# Designing a minibinder against a putative pterin-4-alpha-carbinolamine dehydratase

The binder covers a target surface where a largely hydrophobic helix face lies beside an exposed beta strand. The target is a putative pterin-4-alpha-carbinolamine dehydratase from Cyanobacteriota.

Target sequence: MLPILYFSLLDSSCLTLEKSNVIIESKLIITQNMVLNETEVRQKLANYPNWVTSGQSINTTYKFKDFIQAVEFVNRLVEPAERAGHHPDIEISYNKVTIHLTTHDAGGITQKDFDLAEEIQRIIKGF

Starting binder: MDDDDDDDDDPFEIRVVLRMPAKGGGTKAKLTAALNAIAKVVKKMKKKGKKKIKVHIIIKWDW

This is the structural model for those sequences.
Amino acid sequence: MLPILYFSLLDSSCLTLEKSNVIIESKLIITQNMVLNETEVRQKLANYPNWVTSGQSINTTYKFKDFIQAVEFVNRLVEPAERAGHHPDIEISYNKVTIHLTTHDAGGITQKDFDLAEEIQRIIKGF
Amino acid sequence: MDDDDDDDDDPFEIRVVLRMPAKGGGTKAKLTAALNAIAKVVKKMKKKGKKKIKVHIIIKWDW
Repeated sequence: MLPILYFSLLDSSCLTLEKSNVIIESKLIITQNMVLNETEVRQKLANYPNWVTSGQSINTTYKFKDFIQAVEFVNRLVEPAERAGHHPDIEISYNKVTIHLTTHDAGGITQKDFDLAEEIQRIIKGF
Repeated sequence: MDDDDDDDDDPFEIRVVLRMPAKGGGTKAKLTAALNAIAKVVKKMKKKGKKKIKVHIIIKWDW
């Protein structure tokens, strides 16, 4: 009885069934949906050719004309990160900016990291 | 030649760690102000003829 109701809820309509009193708050759902395995990470990285993984994070380095351009790029990352509720660690080495994306709460790389990498790729096109 | 511009041997280095709150207003303005202040220092050192300038800034977020 209970497993079948839950499976239907998860498939398409979150639904319909608030009254079925099977509102189980589960910490397991957070853990299962968060961390991507190594194969999934490598497959997604195929769409991000300047990004690599170090196992616990995905990383990229961009080189700019000067320090001012590197600063402008970093300033443009703040709003997308705040909107996503997810912030990159950033290193500026004069005209080079290195970005590290990981999801600390999950202990690894998640789709949140790739969603932000997508936004970062859009922003770099303006430099 | 002994002039005032014999500073090629002395690199100028800036090392800064910026710890940013993950929530709260004004984070962009605070980060921008800090980075602009560092940029002003770098520009001043370049005008003085410093040829070896190292800048390393680490930005981390408090969750």

The binder's second helix rests against target F67, V71, N75 and V78, while its second strand pairs with the target strand around I90 to Y94. Below, numbers up to 63 denote binder residues, and higher numbers denote target residues.

All structures and outcomes here are predictions, with no affinity measurements behind them. Each mutant is made from and compared with the working design, the best so far.

## I to E at position 57, I to T at position 58

Problem: Binder I57 packs against target F67 and I92 and shares a backbone hydrogen bond with I92. Its neighbor I58 grazes I90 and E91. Can this strand take polar replacements?

Solution: The mutant ranks far lower, with no reliable pose. Burying a charge against F67 and I92 is a likely cost, though threonine may contribute.

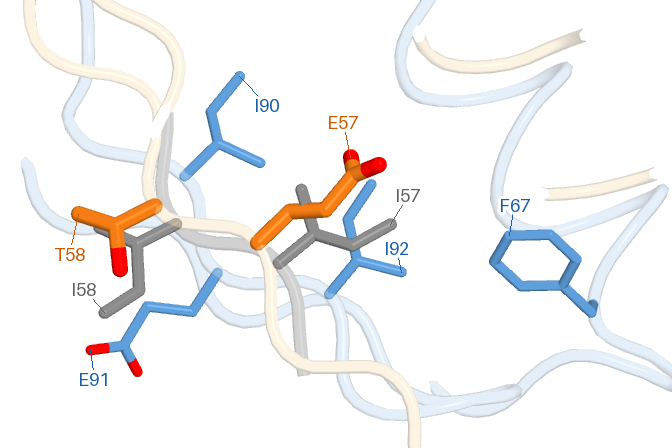
I to E at position 57 and I to T at position 58 near target F67, I90, E91 and I92, with old side chains gray, new ones orange and target residues blue. Only one of the repeated predictions is pictured each time, with dashes for its possible hydrogen bonds; the description keeps to bonds found in a majority of the models.

## T to D at position 27, A to S at position 39

Problem: On the binder's helix, T27 brushes target E82 and A39 sits against F67. What do an acid and a hydroxyl do here?

Solution: Computed binding holds level. Both contacts persist, suggesting that serine is small enough to stand in for alanine.

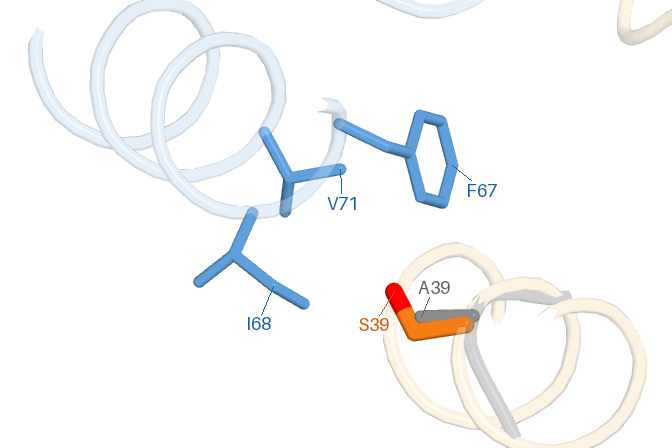
A to S at position 39 near target F67, I68 and V71, with the old binder laid onto the new pose.

## T to K at position 27, I to M at position 59

Problem: T27 lies at the edge of target E82, while strand residue I59 packs on I90 and bonds to its backbone. How do longer side chains fare?

Solution: This mutant underperforms in silico. K27 forms a salt bridge with E82, and M59 keeps the I90 contacts while reaching V74. These added contacts do not explain the decline.

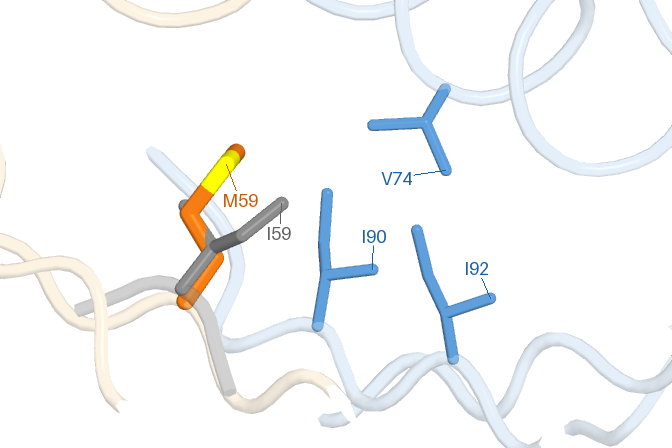
I to M at position 59 near target V74, I90 and I92.

## L to E at position 35, H to R at position 56

Problem: Helix residue L35 packs against target V71, and strand residue H56 skims I92. What happens when both become charged?

Solution: Computed binding goes down sharply, and the binder cannot be placed confidently. Losing leucine's hydrophobic packing is a plausible cause, but arginine's effect cannot be separated.

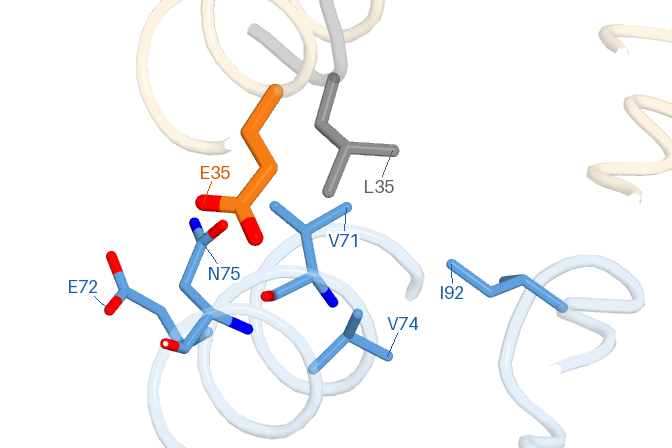
L to E at position 35 near target V71, V74 and N75, with the mutant laid onto the earlier pose.

## A to S at position 37, I to A at position 38

Problem: A37 has no steady target contact, whereas I38 leans on target F67. What follows from making the first polar and the second smaller?

Solution: The mutant ranks higher and becomes the working design. S37 stays clear of the target and A38 still meets F67. Binder L31 gains V78 and N36 hydrogen bonds to N75, while L35 loses V71 and A39 loses F67. The helix seems to reseat, perhaps because alanine leaves more room.

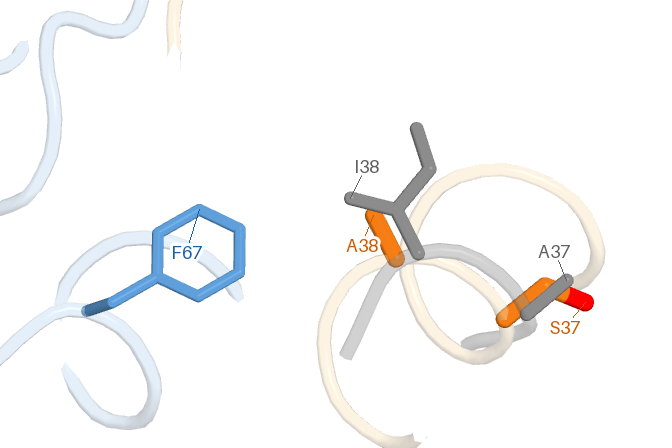
I to A at position 38 and A to S at position 37 with target F67, the old binder laid onto the new pose.

## H to E at position 56, W to Q at position 63

Problem: H56 only grazes target E91 and I92, and the terminal W63 now rests on H104. How do glutamate and glutamine compare?

Solution: The pair is expected to enhance affinity and is carried forward. E56 packs on and hydrogen bonds to S93, Q63 retains H104, and binder K60 gains D89. Extra contacts along the paired strands may explain the gain, though neither replacement is tested alone.

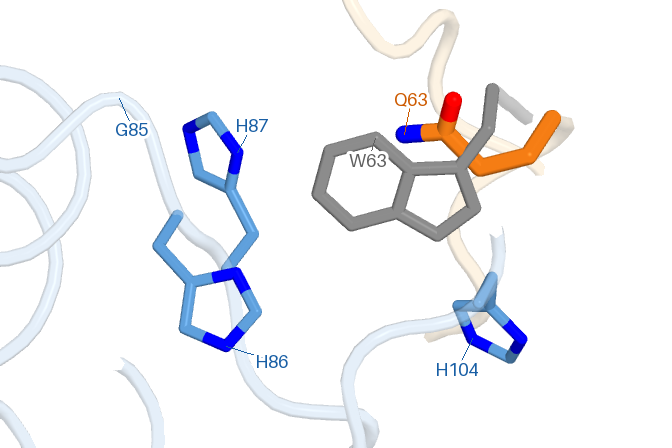
W to Q at position 63 near target G85, H86, H87 and H104.

## A to M at position 22, V to A at position 42

Problem: Loop residue A22 just reaches target H87, and helix residue V42 packs on F67. What if one grows while the other shrinks?

Solution: The mutant ranks much lower. M22 packs on H87, but A42 loses F67. The helix's contacts reshuffle: T32, L35 and A39 gain partners, while N36 leaves N75 and K43 leaves I68. Strand residue I53 also loses Y94. Valine may be needed to seat the helix against F67.

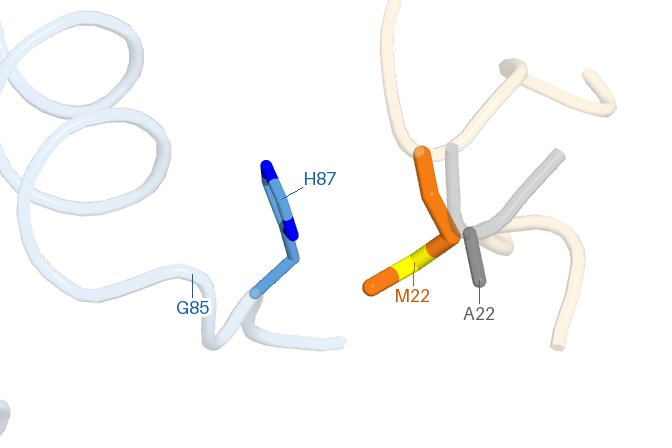
A to M at position 22 near target G85 and H87.

## V to F at position 55, E to S at position 56

Problem: V55 packs on target F67 and Y94 and bonds to the Y94 backbone, while E56 hydrogen bonds to S93. How does the strand respond to a ring and a short hydroxyl side chain?

Solution: It underperforms badly in silico, yielding no trustworthy pose. Phenylalanine may crowd the two target rings, and serine's share is unknown.

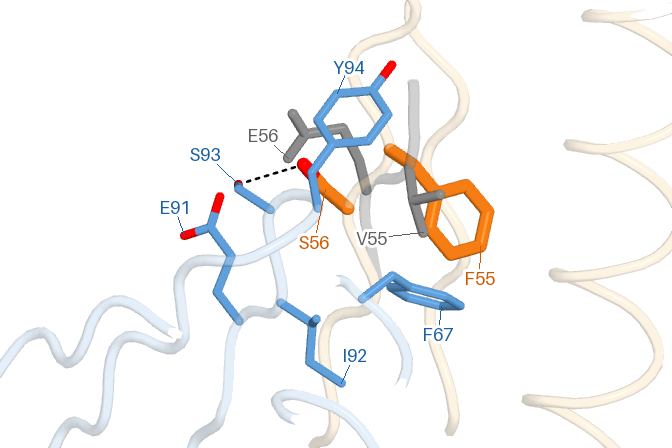
V to F at position 55 and E to S at position 56 near target F67, S93 and Y94.

## D to E at position 3, G to D at position 24

Problem: Neither D3 in the first helix nor G24 in a loop steadily touches the target. Do these acidic replacements matter?

Solution: The ranking stays about the same, probably because both remain outside the interface.

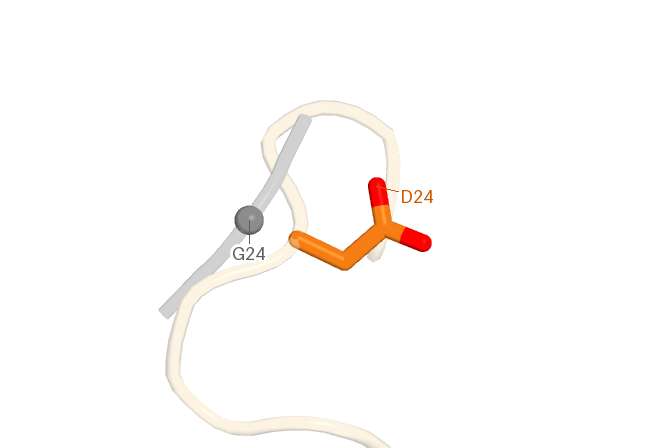
G to D at position 24, with no target residue close enough to draw.

## I to M at position 57, Q to R at position 63

Problem: I57 sits against target F67 and I92, and Q63 against H104. What do methionine and arginine change?

Solution: Computed binding is essentially unchanged. Both keep their contacts, and binder T32 gains a hydrogen bond to N75. Flexible, hydrophobic methionine apparently adapts to isoleucine's space.

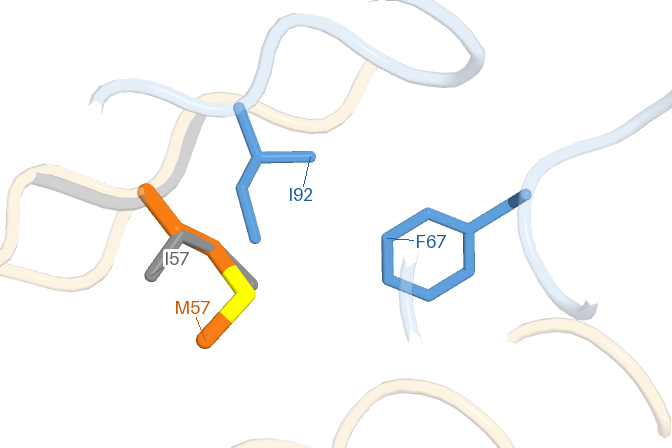
I to M at position 57 near target F67 and I92.

## L to H at position 35, K to P at position 60

Problem: L35 now packs on target V74, and strand residue K60 on D89. How do histidine and proline fare?

Solution: The mutant ranks far lower and has no dependable pose. Either could be responsible: histidine brings polarity to a hydrophobic contact, and proline tends to disrupt strands.

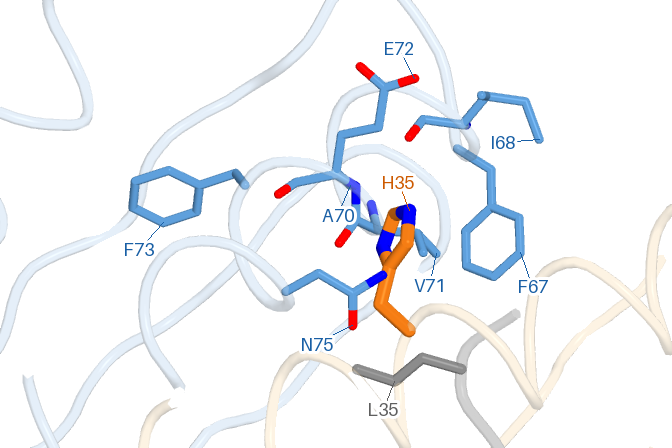
L to H at position 35 near target F67, V71 and N75, with the mutant laid onto the earlier pose.

## K to R at position 28, E to D at position 56

Problem: K28 packs on target V78, and E56 hydrogen bonds to S93. Does side-chain shape matter when charge is conserved?

Solution: The two designs perform alike in silico. R28 keeps V78 and adds a salt bridge to E79, and binder T32 meets N75, but the shorter D56 loses the S93 hydrogen bond. These effects may cancel, or each may be small.

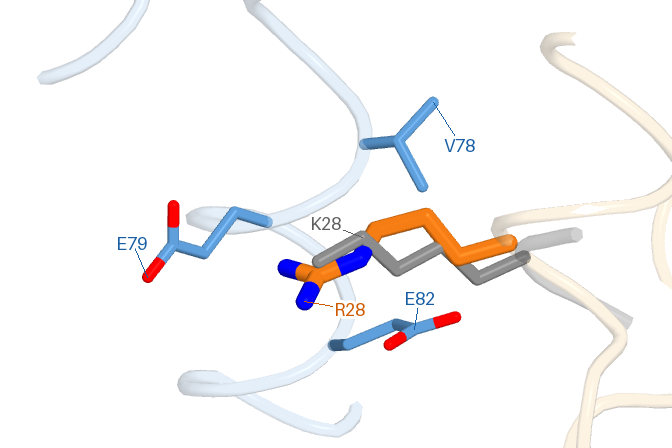
K to R at position 28 near target V78, E79 and E82.

## K to M at position 46, I to L at position 57

Problem: Helix residue K46 brushes target Y94, while I57 packs on F67 and I92. What do these hydrophobic replacements bring?

Solution: They are expected to reduce affinity greatly. Yet both keep their contacts and binder T32 gains a hydrogen bond to N75, so the contacts offer no explanation. Leucine's different branching or the loss of lysine's charge could matter.

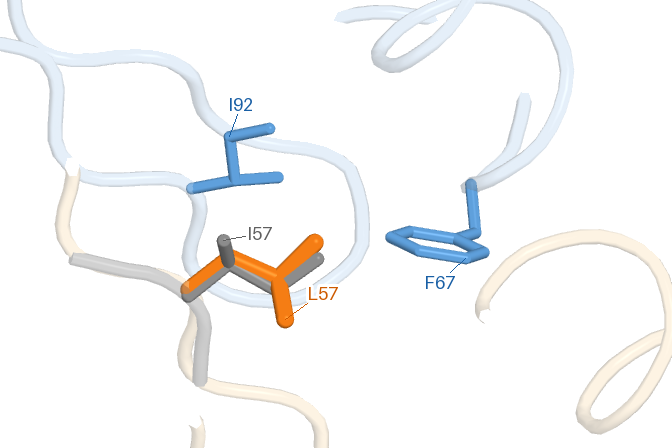
I to L at position 57 near target F67 and I92.

## V to I at position 16, K to A at position 28

Problem: V16, in the binder's first strand, has no steady target contact, while K28 lies on target V78. What comes of enlarging one and trimming the other?

Solution: Computed binding goes up, and this mutant becomes the working design. I16 stays off the target, and A28 packs on E82 instead of V78. Alanine may let the helix settle closer, or isoleucine may improve the binder's internal packing.

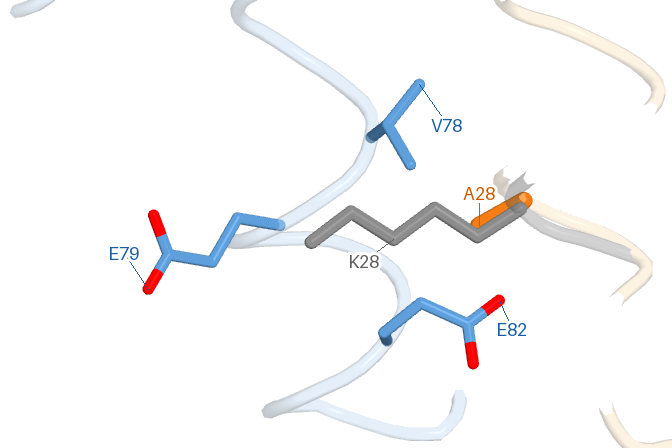
K to A at position 28 near target V78, E79 and E82.

## D to E at position 2, K to R at position 60

Problem: D2 makes no steady target contact, and K60 packs on target D89. What does arginine do beside this acidic stretch?

Solution: The mutant ranks level with the working design. E2 remains uninvolved, while R60 keeps D89 and forms a salt bridge with E91. Competition from water may limit that bridge's value.

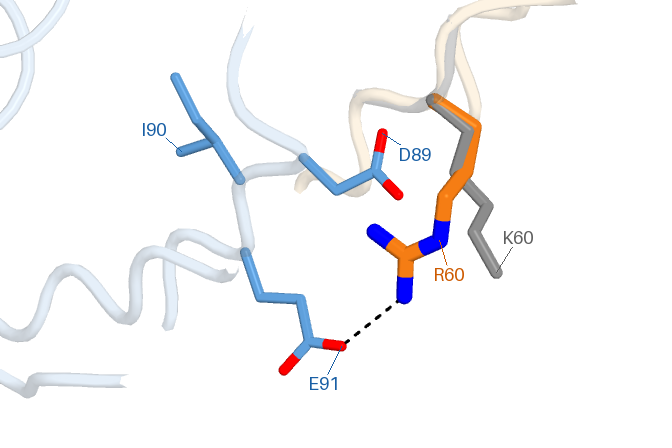
K to R at position 60 near target D89, I90 and E91.

## D to G at position 9, K to R at position 60

Problem: D9 lies in the first helix without a steady target contact, and K60 rests on D89. How does arginine fare alongside glycine?

Solution: Little changes in silico. G9 finds no partner, and the R60 bridge to target E91 returns without evident benefit.

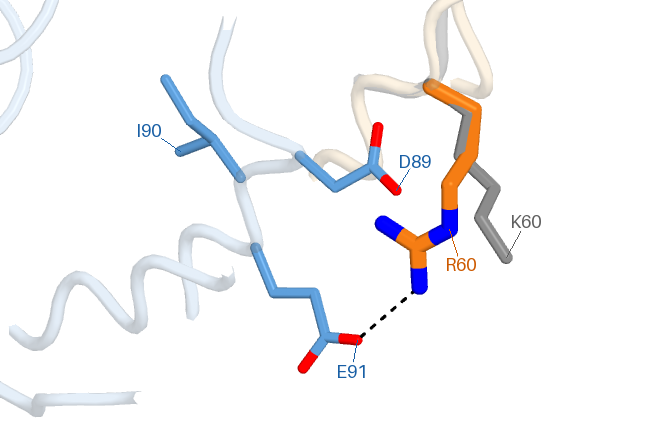
K to R at position 60 beside target D89, I90 and E91.

## L to A at position 35, K to I at position 46

Problem: L35 packs on target V74, and K46 skims Y94. Can alanine and isoleucine take their places?

Solution: Computed binding goes down steeply, leaving no credible pose. All three mutants lacking L35 lose their pose, suggesting a need for hydrophobic bulk there. However, each carries a second replacement, and both mutants lacking K46 also rank far lower.

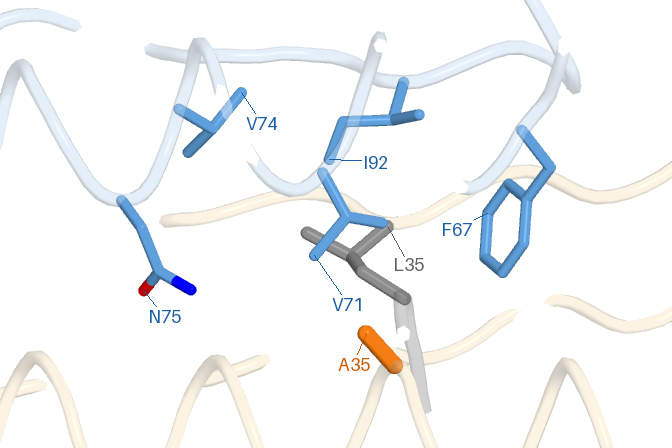
L to A at position 35 near target F67, V71, V74 and I92.

## V to R at position 41, K to R at position 60

Problem: Helix residue V41 has no steady target contact, while K60 meets target D89. What do two arginines contribute?

Solution: Predicted affinity stays about where it is. R41 does not engage the target, and R60 again bridges to E91. With three different partners, that bridge brings no gain.

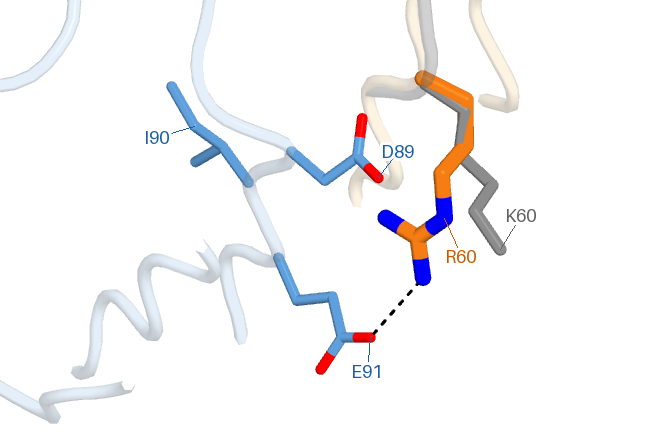
K to R at position 60 alongside target D89, I90 and E91.

## D to E at position 2, D to V at position 5

Problem: D2 and D5 belong to the binder's acidic N-terminal stretch, and neither steadily touches the target. Does removing one charge matter?

Solution: The ranking holds steady. Neither new residue engages the target, so this stretch appears tolerant.

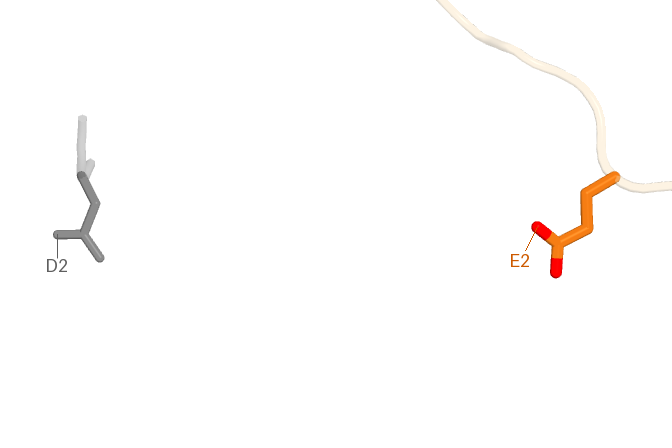
D to E at position 2, the old binder laid onto the new pose, with no target residue close enough to draw.

## What this target wants from a binder

Best design: MDDDDDDDDDPFEIRIVLRMPAKGGGTAAKLTAALNSAAKVVKKMKKKGKKKIKVEIIIKWDQ

This design ranks far higher than the start and has a confidently predicted interface. It carries V to I at position 16, K to A at position 28, A to S at position 37, I to A at position 38, H to E at position 56 and W to Q at position 63.

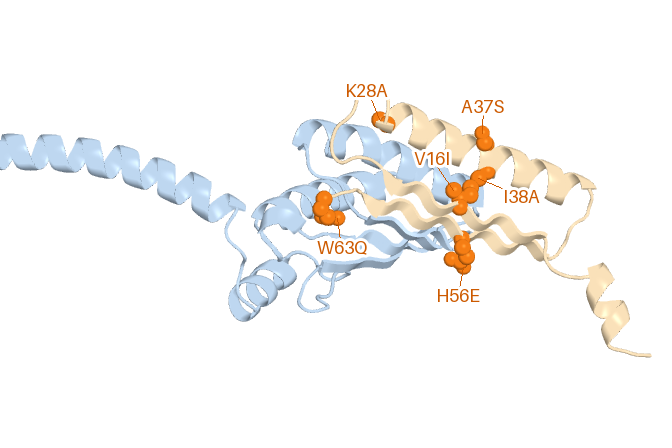
The final complex, target pale blue and binder pale orange, with side chains that differ from the start as orange spheres.

The predictions favor a hydrophobic cluster around target F67, built from binder V42, V55 and I57, with the smaller A38 alongside. Along the helix they favor leucine at 35 against V74, small residues at 28 and 39, and N36 hydrogen bonding to N75.

They also favor an unbroken strand, with backbone bonds from binder positions 55, 57, 59 and 61 to target Y94, I92, I90 and P88/D89. Isoleucine or methionine suits 57, isoleucine suits 59, and an acid suits 56. W61 covers H87, while 63 needs no aromatic ring.

Because replacements come in pairs, the warnings are inferences. The predictions argue against polar or small residues at 35, shrinking 42, replacing K46 with a hydrophobic residue, a ring at 55, glutamate or leucine at 57, and proline at 60. Added salt bridges to target E79, E82 or E91 show no predicted gain, so close hydrophobic fit and strand pairing appear to matter most.